# Engineering a minibinder against a BolA/IbaG family protein

The starting design is a 67-residue minibinder that lays one strand alongside a strand of its target and rests a helix against a neighboring hydrophobic patch. The target is a BolA/IbaG family iron-sulfur metabolism protein from unclassified Enterobacteriaceae. All structures and outcomes here are computed predictions, untested by experiment.

Target sequence: MLQIKIKNKLKTIFNPVYLKIDSSNHVHNVIKSFKYHLNIIIVSDNFINQDFITRHRSIYNALTNELINDIHALSLHTYTIKEWKKL

Starting design: QLPRNFEIRFSDGTVARVRGDRLSIRRPDGTVKTGSRKEAVRELNRLADEIKKSDPKFSPEMIIYFN

The two are predicted to dock like this:
């Protein structure tokens, strides 16, 4: 549910050629709530000519409080298509 | 505009952290530079540009903590 909502939002805004969202359960010592660690890999030419911080800020700002309330941590990797091909 | 708590892990082992109003940058040799959140965008982009010159597979990871 949460991952699908995030995926649809990022597809709409960034039109990525590749978007992968992985989740893992977070187990905390005060463990009475499930929170997620999400890993996002996004490949989009919307990032062309954007510095590193600008790309990551734009993704963070696209997420709303409704989407992030269940997230403990979010790991982001961003690439243009050219950058992605070099990997 | 930046998240209140986050870190950026660079491929050379450098870790930059923002916690509230503090910025810290730890290099692989253990040295630490501190600063204010106000300078974070400039300092992090400068750091990224520096590391990108020496690492052809430059792929920093940003980790945002929400609580």
């Amino acid at each position: 549910m949460l991952q699908i909502k995030i995926k649809n939002k990022l597809k709409t805004i960034f039109n990525p050629v590749y978007l992968k969202i992985d989740s893992s359960n977070h187990v905390h010592n005060v463990i009475k709530s499930f929170k997620y660690h999400l890993n996002i890999i996004i490949v989009s030419d919307n990032f062309i000519n954007q510095d590193f911080i600008t790309r990551h800020r734009s993704i963070y700002n696209a997420l709303t409080n409704e989407l992030i309330n269940d997230i403990h941590a979010l790991s982001l990797h961003t690439y243009t298509i050219k950058e992605w091909k070099k990997l | 505009q930046l998240p209140r708590n986050f870190e950026i892990r660079f491929s050379d082992g450098t870790v930059a952290r923002v916690r509230g109003d503090r910025l810290s940058i730890r290099r692989p040799d253990g040295t630490v530079k501190t600063g204010s959140r106000k300078e974070a965008v400039r300092e992090l982009n400068r750091l990224a540009d520096e590391i990108k010159k020496s690492d052809p597979k430059f792929s920093p990871e940003m980790i945002i903590y929400f609580n």

Binder Met62, Ile64 and Phe66 form backbone hydrogen bonds with target Leu76, Leu74 and His72. Binder Ile8, Val41, Leu44 and Ala48 cover the patch formed by target Phe52 and Ile53, while binder Asn45 hydrogen-bonds to target Asp51 and the Ile53 backbone. The binder's N-terminus lies against target Arg57, Tyr60 and Asn61.

Each round alters the template, the best design so far, and is compared with it. Changes always refer to the binder.

## The paired strand and the hydrophobic patch

In round 1, Pro3Gln + Glu61Arg is predicted to be damaging. Gln3 gives up proline's packing against target Tyr60. Arg61 still lies against target Ser75 and His77, but lacks glutamate's hydrogen bond to the serine. Either loss could matter, and the starting design remains the template.

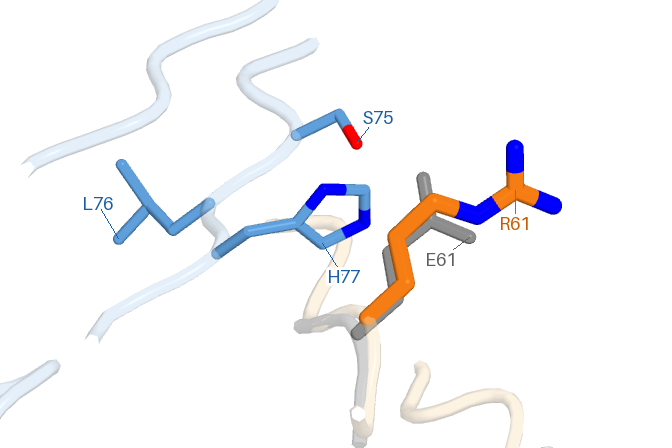
Glu61Arg, with the old side chain gray, the new one orange, and target Ser75, Leu76 and His77 blue. Throughout, dashed lines are the polar contacts of just the one model drawn; some don't hold up in repeat predictions, and the text doesn't count them.

Round 2, Val41Ala + Leu44Ile, is predicted to stabilize the complex and becomes the template. Both positions still touch target Ile53, and Ile44 also reaches target Phe52. Binder Leu2 now meets target Ile53, and binder Asn45 gains a hydrogen bond to the target Phe52 backbone. Together, the reshaped side chains may seat the helix better.

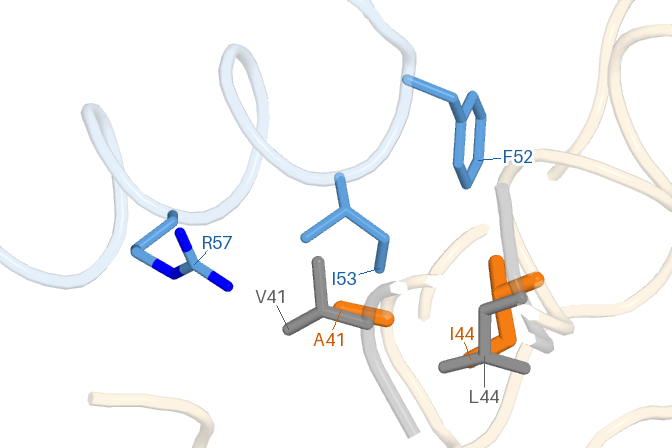
Val41Ala + Leu44Ile beside target Phe52, Ile53 and Arg57.

Round 3, Leu2Phe + Ile8Arg, is computed to be highly unfavorable. No reliable binding arrangement emerges, so new contacts cannot be read. The original residues touch target Ile53 and Phe52, respectively, where extra bulk or a buried charge could be costly.

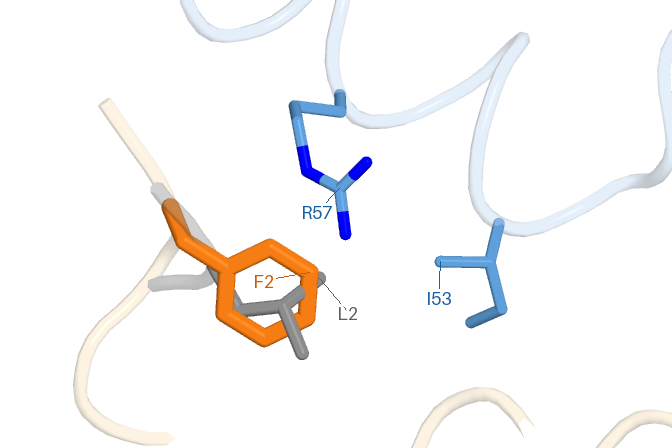
Leu2Phe near target Ile53 and Arg57.

With Ser59Ile + Met62Tyr in round 4, predicted binding is much weaker. Isoleucine cannot make serine's hydrogen bond to target Tyr79. Tyr62 reaches target Phe52 while binder Ile8 and Ile44 lose it, suggesting that the added ring displaces existing packing.

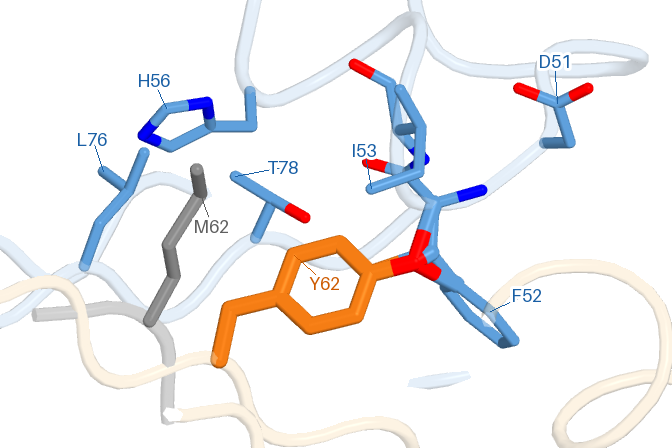
Met62Tyr among target Phe52, His56 and Leu76.

## The binder's loops and termini

Round 5, Pro56Asp + Phe66Met, is predicted to be tolerated, with no clear gain, so the template stands. Asp56 forms a salt bridge with target Lys86. Met66 keeps the backbone bond to target His72 and touches target Leu67, but covers less surface than phenylalanine. The effects may cancel, or both may be small.

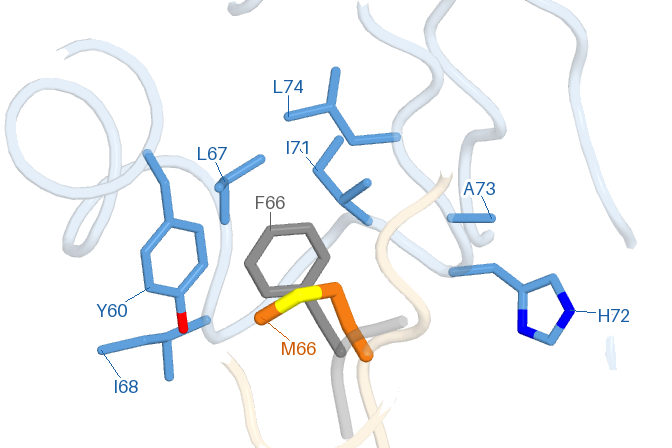
Phe66Met beside target Tyr60, Leu67, Ile71 and His72.

In round 6, Leu2Gln + Tyr65Phe is predicted to destabilize the complex greatly. Polar Gln2 leaves target Ile53 for Arg57, and Phe65 only grazes target Ala73, on which tyrosine rests. Binder Asn45 also loses its hydrogen bonds to the target backbone, so the disturbance appears to spread beyond the changed sites.

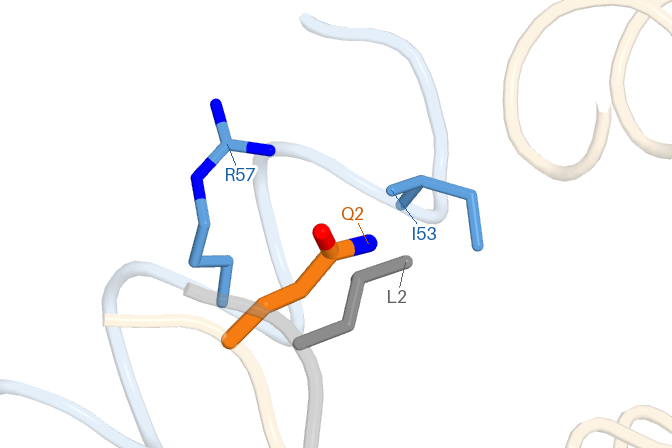
Leu2Gln with target Ile53 and Arg57.

## Around target Asp51, Phe52 and Ile53

Round 7, Ala41Arg + Ser59Thr, is predicted to be severely damaging. Arg41 gains a salt bridge to target Asp51 and a hydrogen bond to target Thr54, but approaches the like charge of target Arg57. Binder Asn45 loses its bonds to the target backbone, and Thr59 lacks the hydrogen bond to target Tyr79. New polar contacts need not repay the loss of old ones.

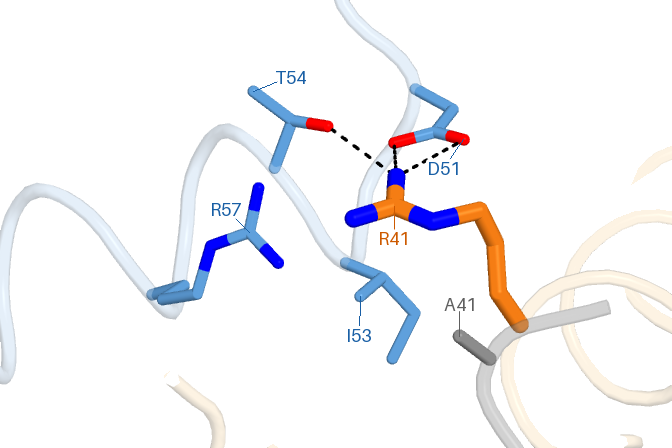
Ala41Arg among target Asp51, Ile53, Thr54 and Arg57.

Asn45Glu + Met62His, in round 8, makes predicted binding far weaker. Glu45 still bonds to the target backbone, but replaces a hydrogen bond to target Asp51 with probable charge repulsion. His62 hydrogen-bonds to target His56 and touches target Phe52. Elsewhere, the salt bridge from binder Lys52 to target Glu83 disappears.

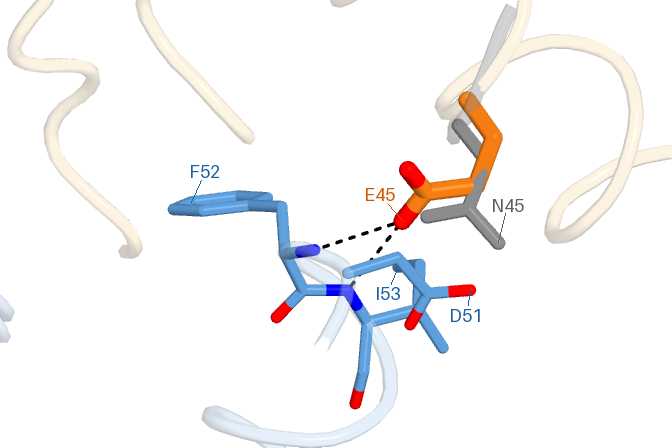
Asn45Glu beside target Asp51, Phe52 and Ile53.

Round 9, Ile8Phe + Asn45Val, is computed to be unfavorable. Val45 keeps contact with target Asp51 and Ile53, but its side chain cannot form hydrogen bonds. The larger Phe8 lies against target Ile53 and His56 instead of Phe52, which binder Ile44 also loses.

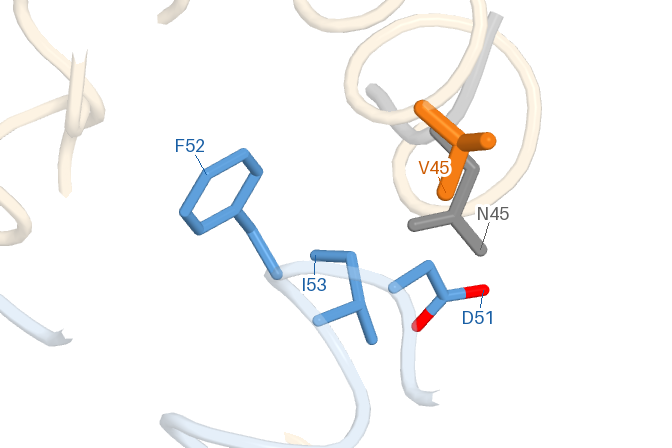
Asn45Val beside target Asp51, Phe52 and Ile53.

In round 10, Ile8Arg + Ala48Val is predicted to be very damaging. Both original residues touch target Phe52, and the variant cannot be placed reliably. Arg8 is shared with round 3, which points to charge beside this aromatic ring as a problem, though neither round isolates it.

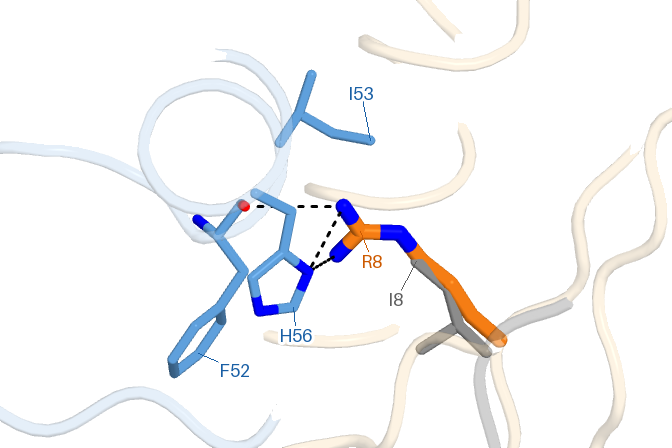
Ile8Arg near target Phe52, Ile53 and His56.

Round 11, Ile8Val + Pro56Asp, is predicted to be advantageous, and both changes enter the template. Val8 preserves the contact with target Phe52 using a smaller branched side chain. Asp56, like proline, only brushes target Lys86 here. These contacts do not explain the gain.

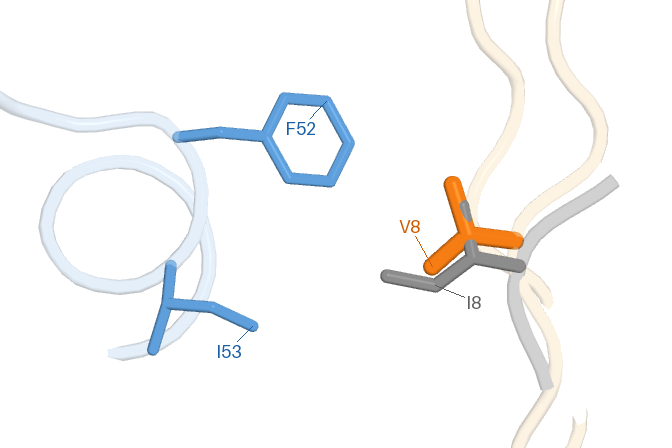
Ile8Val with target Phe52 and Ile53.

## The paired strand and its flanks

For Ala41Ser + Glu61Met in round 12, predicted binding is weaker. Ser41 stays against target Ile53 but brings a hydroxyl to a nonpolar contact. Met61 touches target Ser75 and His77 without glutamate's hydrogen bond, echoing round 1. Binder Phe58 also loses the contact it makes with target Phe52 in the template.

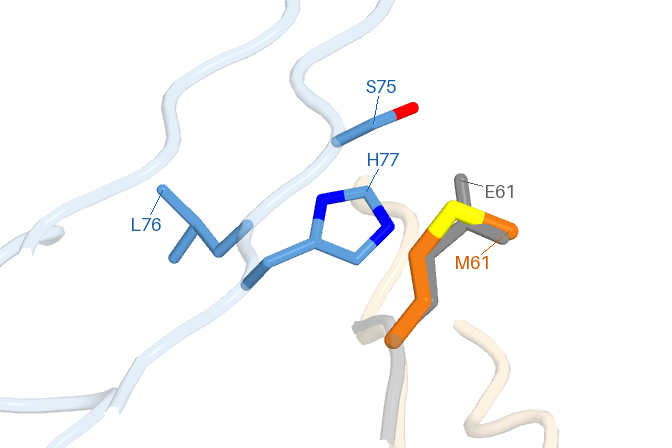
Glu61Met alongside target Ser75, Leu76 and His77.

Round 13, Phe58Met + Phe66Leu, is predicted to destabilize the complex. Met58 leaves target Phe52. Leu66 retains the backbone bond and touches target Leu67 and Ile71, but no longer reaches target Tyr60 or Leu74. Reduced packing at either site could be responsible.

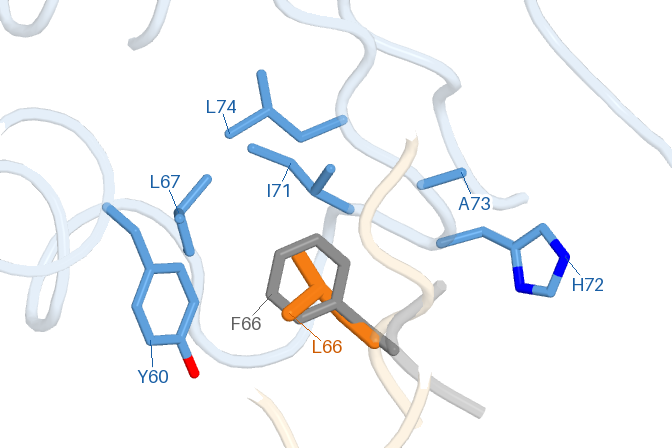
Phe66Leu among target Tyr60, Leu67, Ile71 and Leu74.

In round 14, Val8Phe + Phe58Arg is computed to be strongly unfavorable. Phe8 again shifts to target Ile53 and His56, while Arg58 makes only glancing contacts. Both lose target Phe52, as does binder Ile44, and binder Asn45 loses its bonds to the target backbone. A ring at position 8 seems too large for this arrangement.

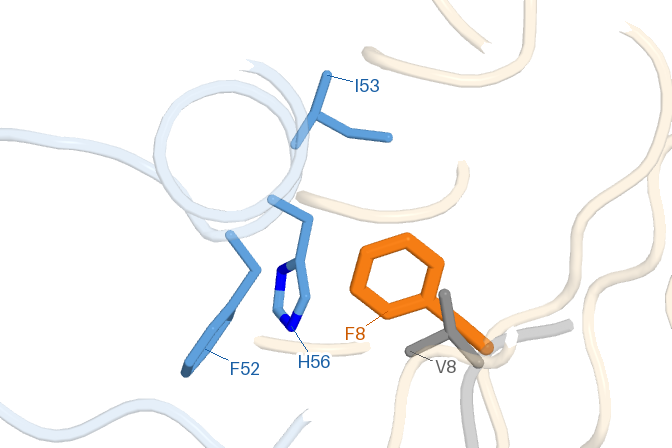
Val8Phe near target Phe52, Ile53 and His56.

Tyr65Gln + Phe66Met, in round 15, is predicted to be damaging. Gln65 scarcely reaches target Ala73, and the packing of Met66 shrinks to target Leu67 and His72. Because Met66 is tolerated in round 5, suspicion falls on the loss of binder Tyr65, although the backgrounds differ.

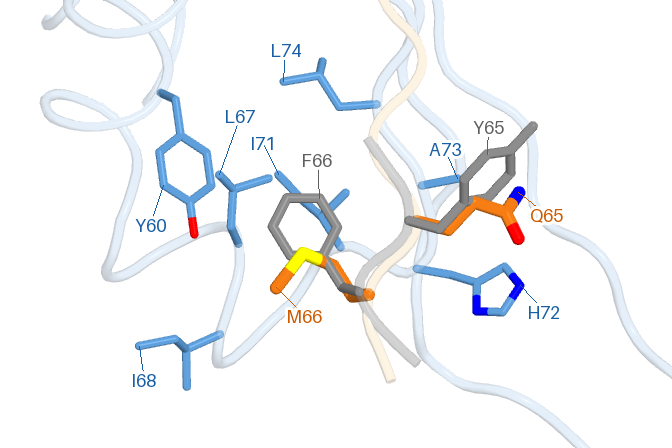
Tyr65Gln + Phe66Met with target Tyr60, Leu67, His72 and Ala73.

## Target Phe52 and the ends of the paired strand

Round 16, Asn45Ser + Pro60Leu, gives much weaker predicted binding. The shorter Ser45 hydrogen-bonds to target Asp51 but misses the target backbone. Leu60 stays on target Phe52 while binder Val8 and Ile44 lose it, perhaps crowded out by the larger side chain.

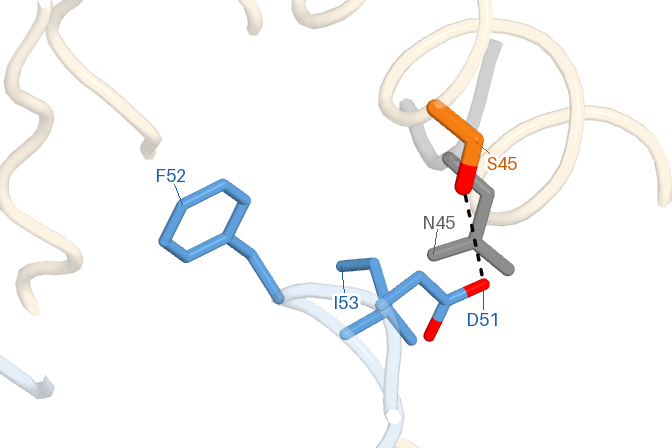
Asn45Ser beside target Asp51, Phe52 and Ile53.

In round 17, Pro60Ala + Phe66Ala is computed to be favorable and becomes the template. Ala60 still touches target Phe52. Ala66 gives up the ring's broad packing but retains its contact and backbone bond with target His72. Binder Asp56 gains a salt bridge to target Lys86, although binder Phe58 loses its packing and binder Ser59 its hydrogen bond. Removing proline's constraint or the bulky ring may let the strand settle better.

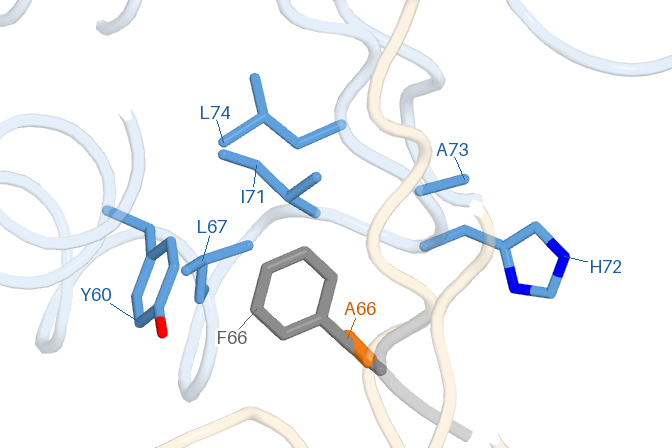
Phe66Ala among target Tyr60, Leu67, Ile71 and His72.

Round 18, Gln1Met + Ala60Glu, is predicted to destabilize the complex severely. Met1 loses a backbone-mediated hydrogen bond to target Tyr60. Glu60 gains one to target His77, but places a charge against target Phe52, probably at a cost in desolvation. The salt bridge to target Lys86 and the packing against target Tyr79 and Ala73 also disappear.

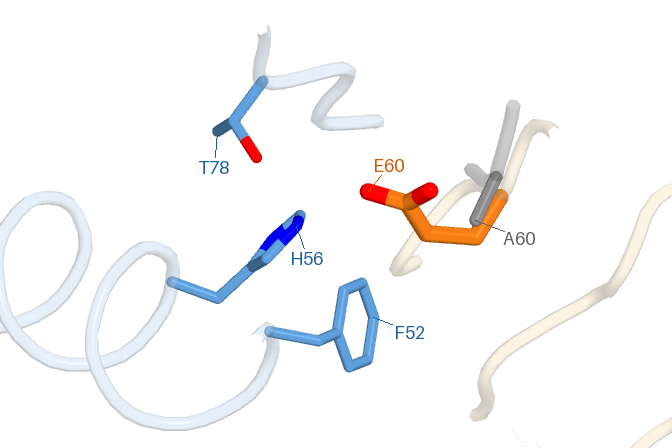
Ala60Glu near target Phe52, His56 and Thr78.

With Lys57Pro + Ala66Phe in round 19, predicted binding is weaker. Phe66 recovers its broad packing, including target Tyr60, Leu67 and Leu74. Pro57, like lysine, hardly meets the target, but neighboring binder Asp56 loses its salt bridge. Proline may distort the loop, so the ring cannot be blamed alone.

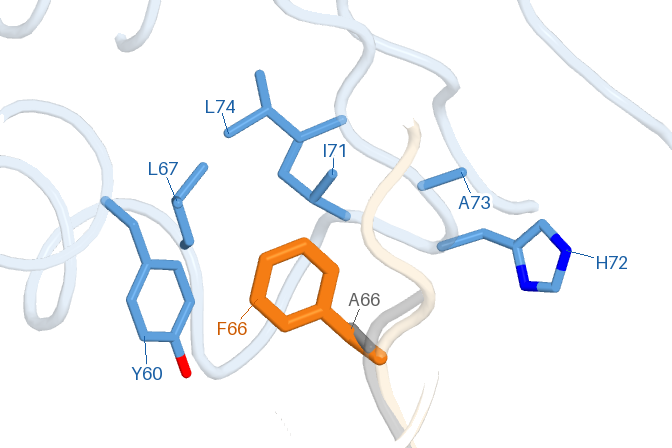
Ala66Phe among target Tyr60, Leu67, His72 and Leu74.

## What the target asks of a binder

The best design is the round 17 template, carrying Ile8Val + Val41Ala + Leu44Ile + Pro56Asp + Pro60Ala + Phe66Ala. Its predicted binding is much stronger than that of the starting design, and its interface is modelled with confidence.

Final design: QLPRNFEVRFSDGTVARVRGDRLSIRRPDGTVKTGSRKEAAREINRLADEIKKSDDKFSAEMIIYAN

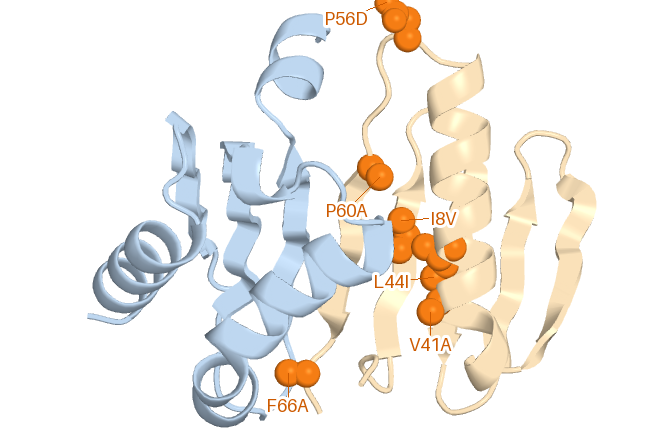
The final complex, with the target pale blue, the binder pale orange and side chains that differ from the start as orange spheres.

The predictions favor compact nonpolar side chains around target Phe52 and Ile53, supplied here by binder Val8, Ala41, Ile44, Ala48 and Ala60. Beside them, they favor asparagine at binder position 45, whose neutral amide can donate a hydrogen bond to target Asp51 while accepting from the target backbone.

They also favor a strand paired with target His72, Leu74 and Leu76 through binder positions 66, 64 and 62. Binder Met62 and Ile64 supply hydrophobic packing, Glu61 bonds to target Ser75, and binder Tyr65 covers target Ala73, while position 66 needs no large side chain. At the rim, binder Leu2 and Pro3 add nonpolar contacts, and binder Lys52 and Asp56 complement target Glu83 and Lys86.

Because the changes come in pairs, single-position rules remain inferences. With that caution, the predictions favor avoiding charge or added bulk at binder positions 8, 41 and 60, rings at 62, and any new contact that costs the packing around target Phe52 or the hydrogen bonds of binder Asn45.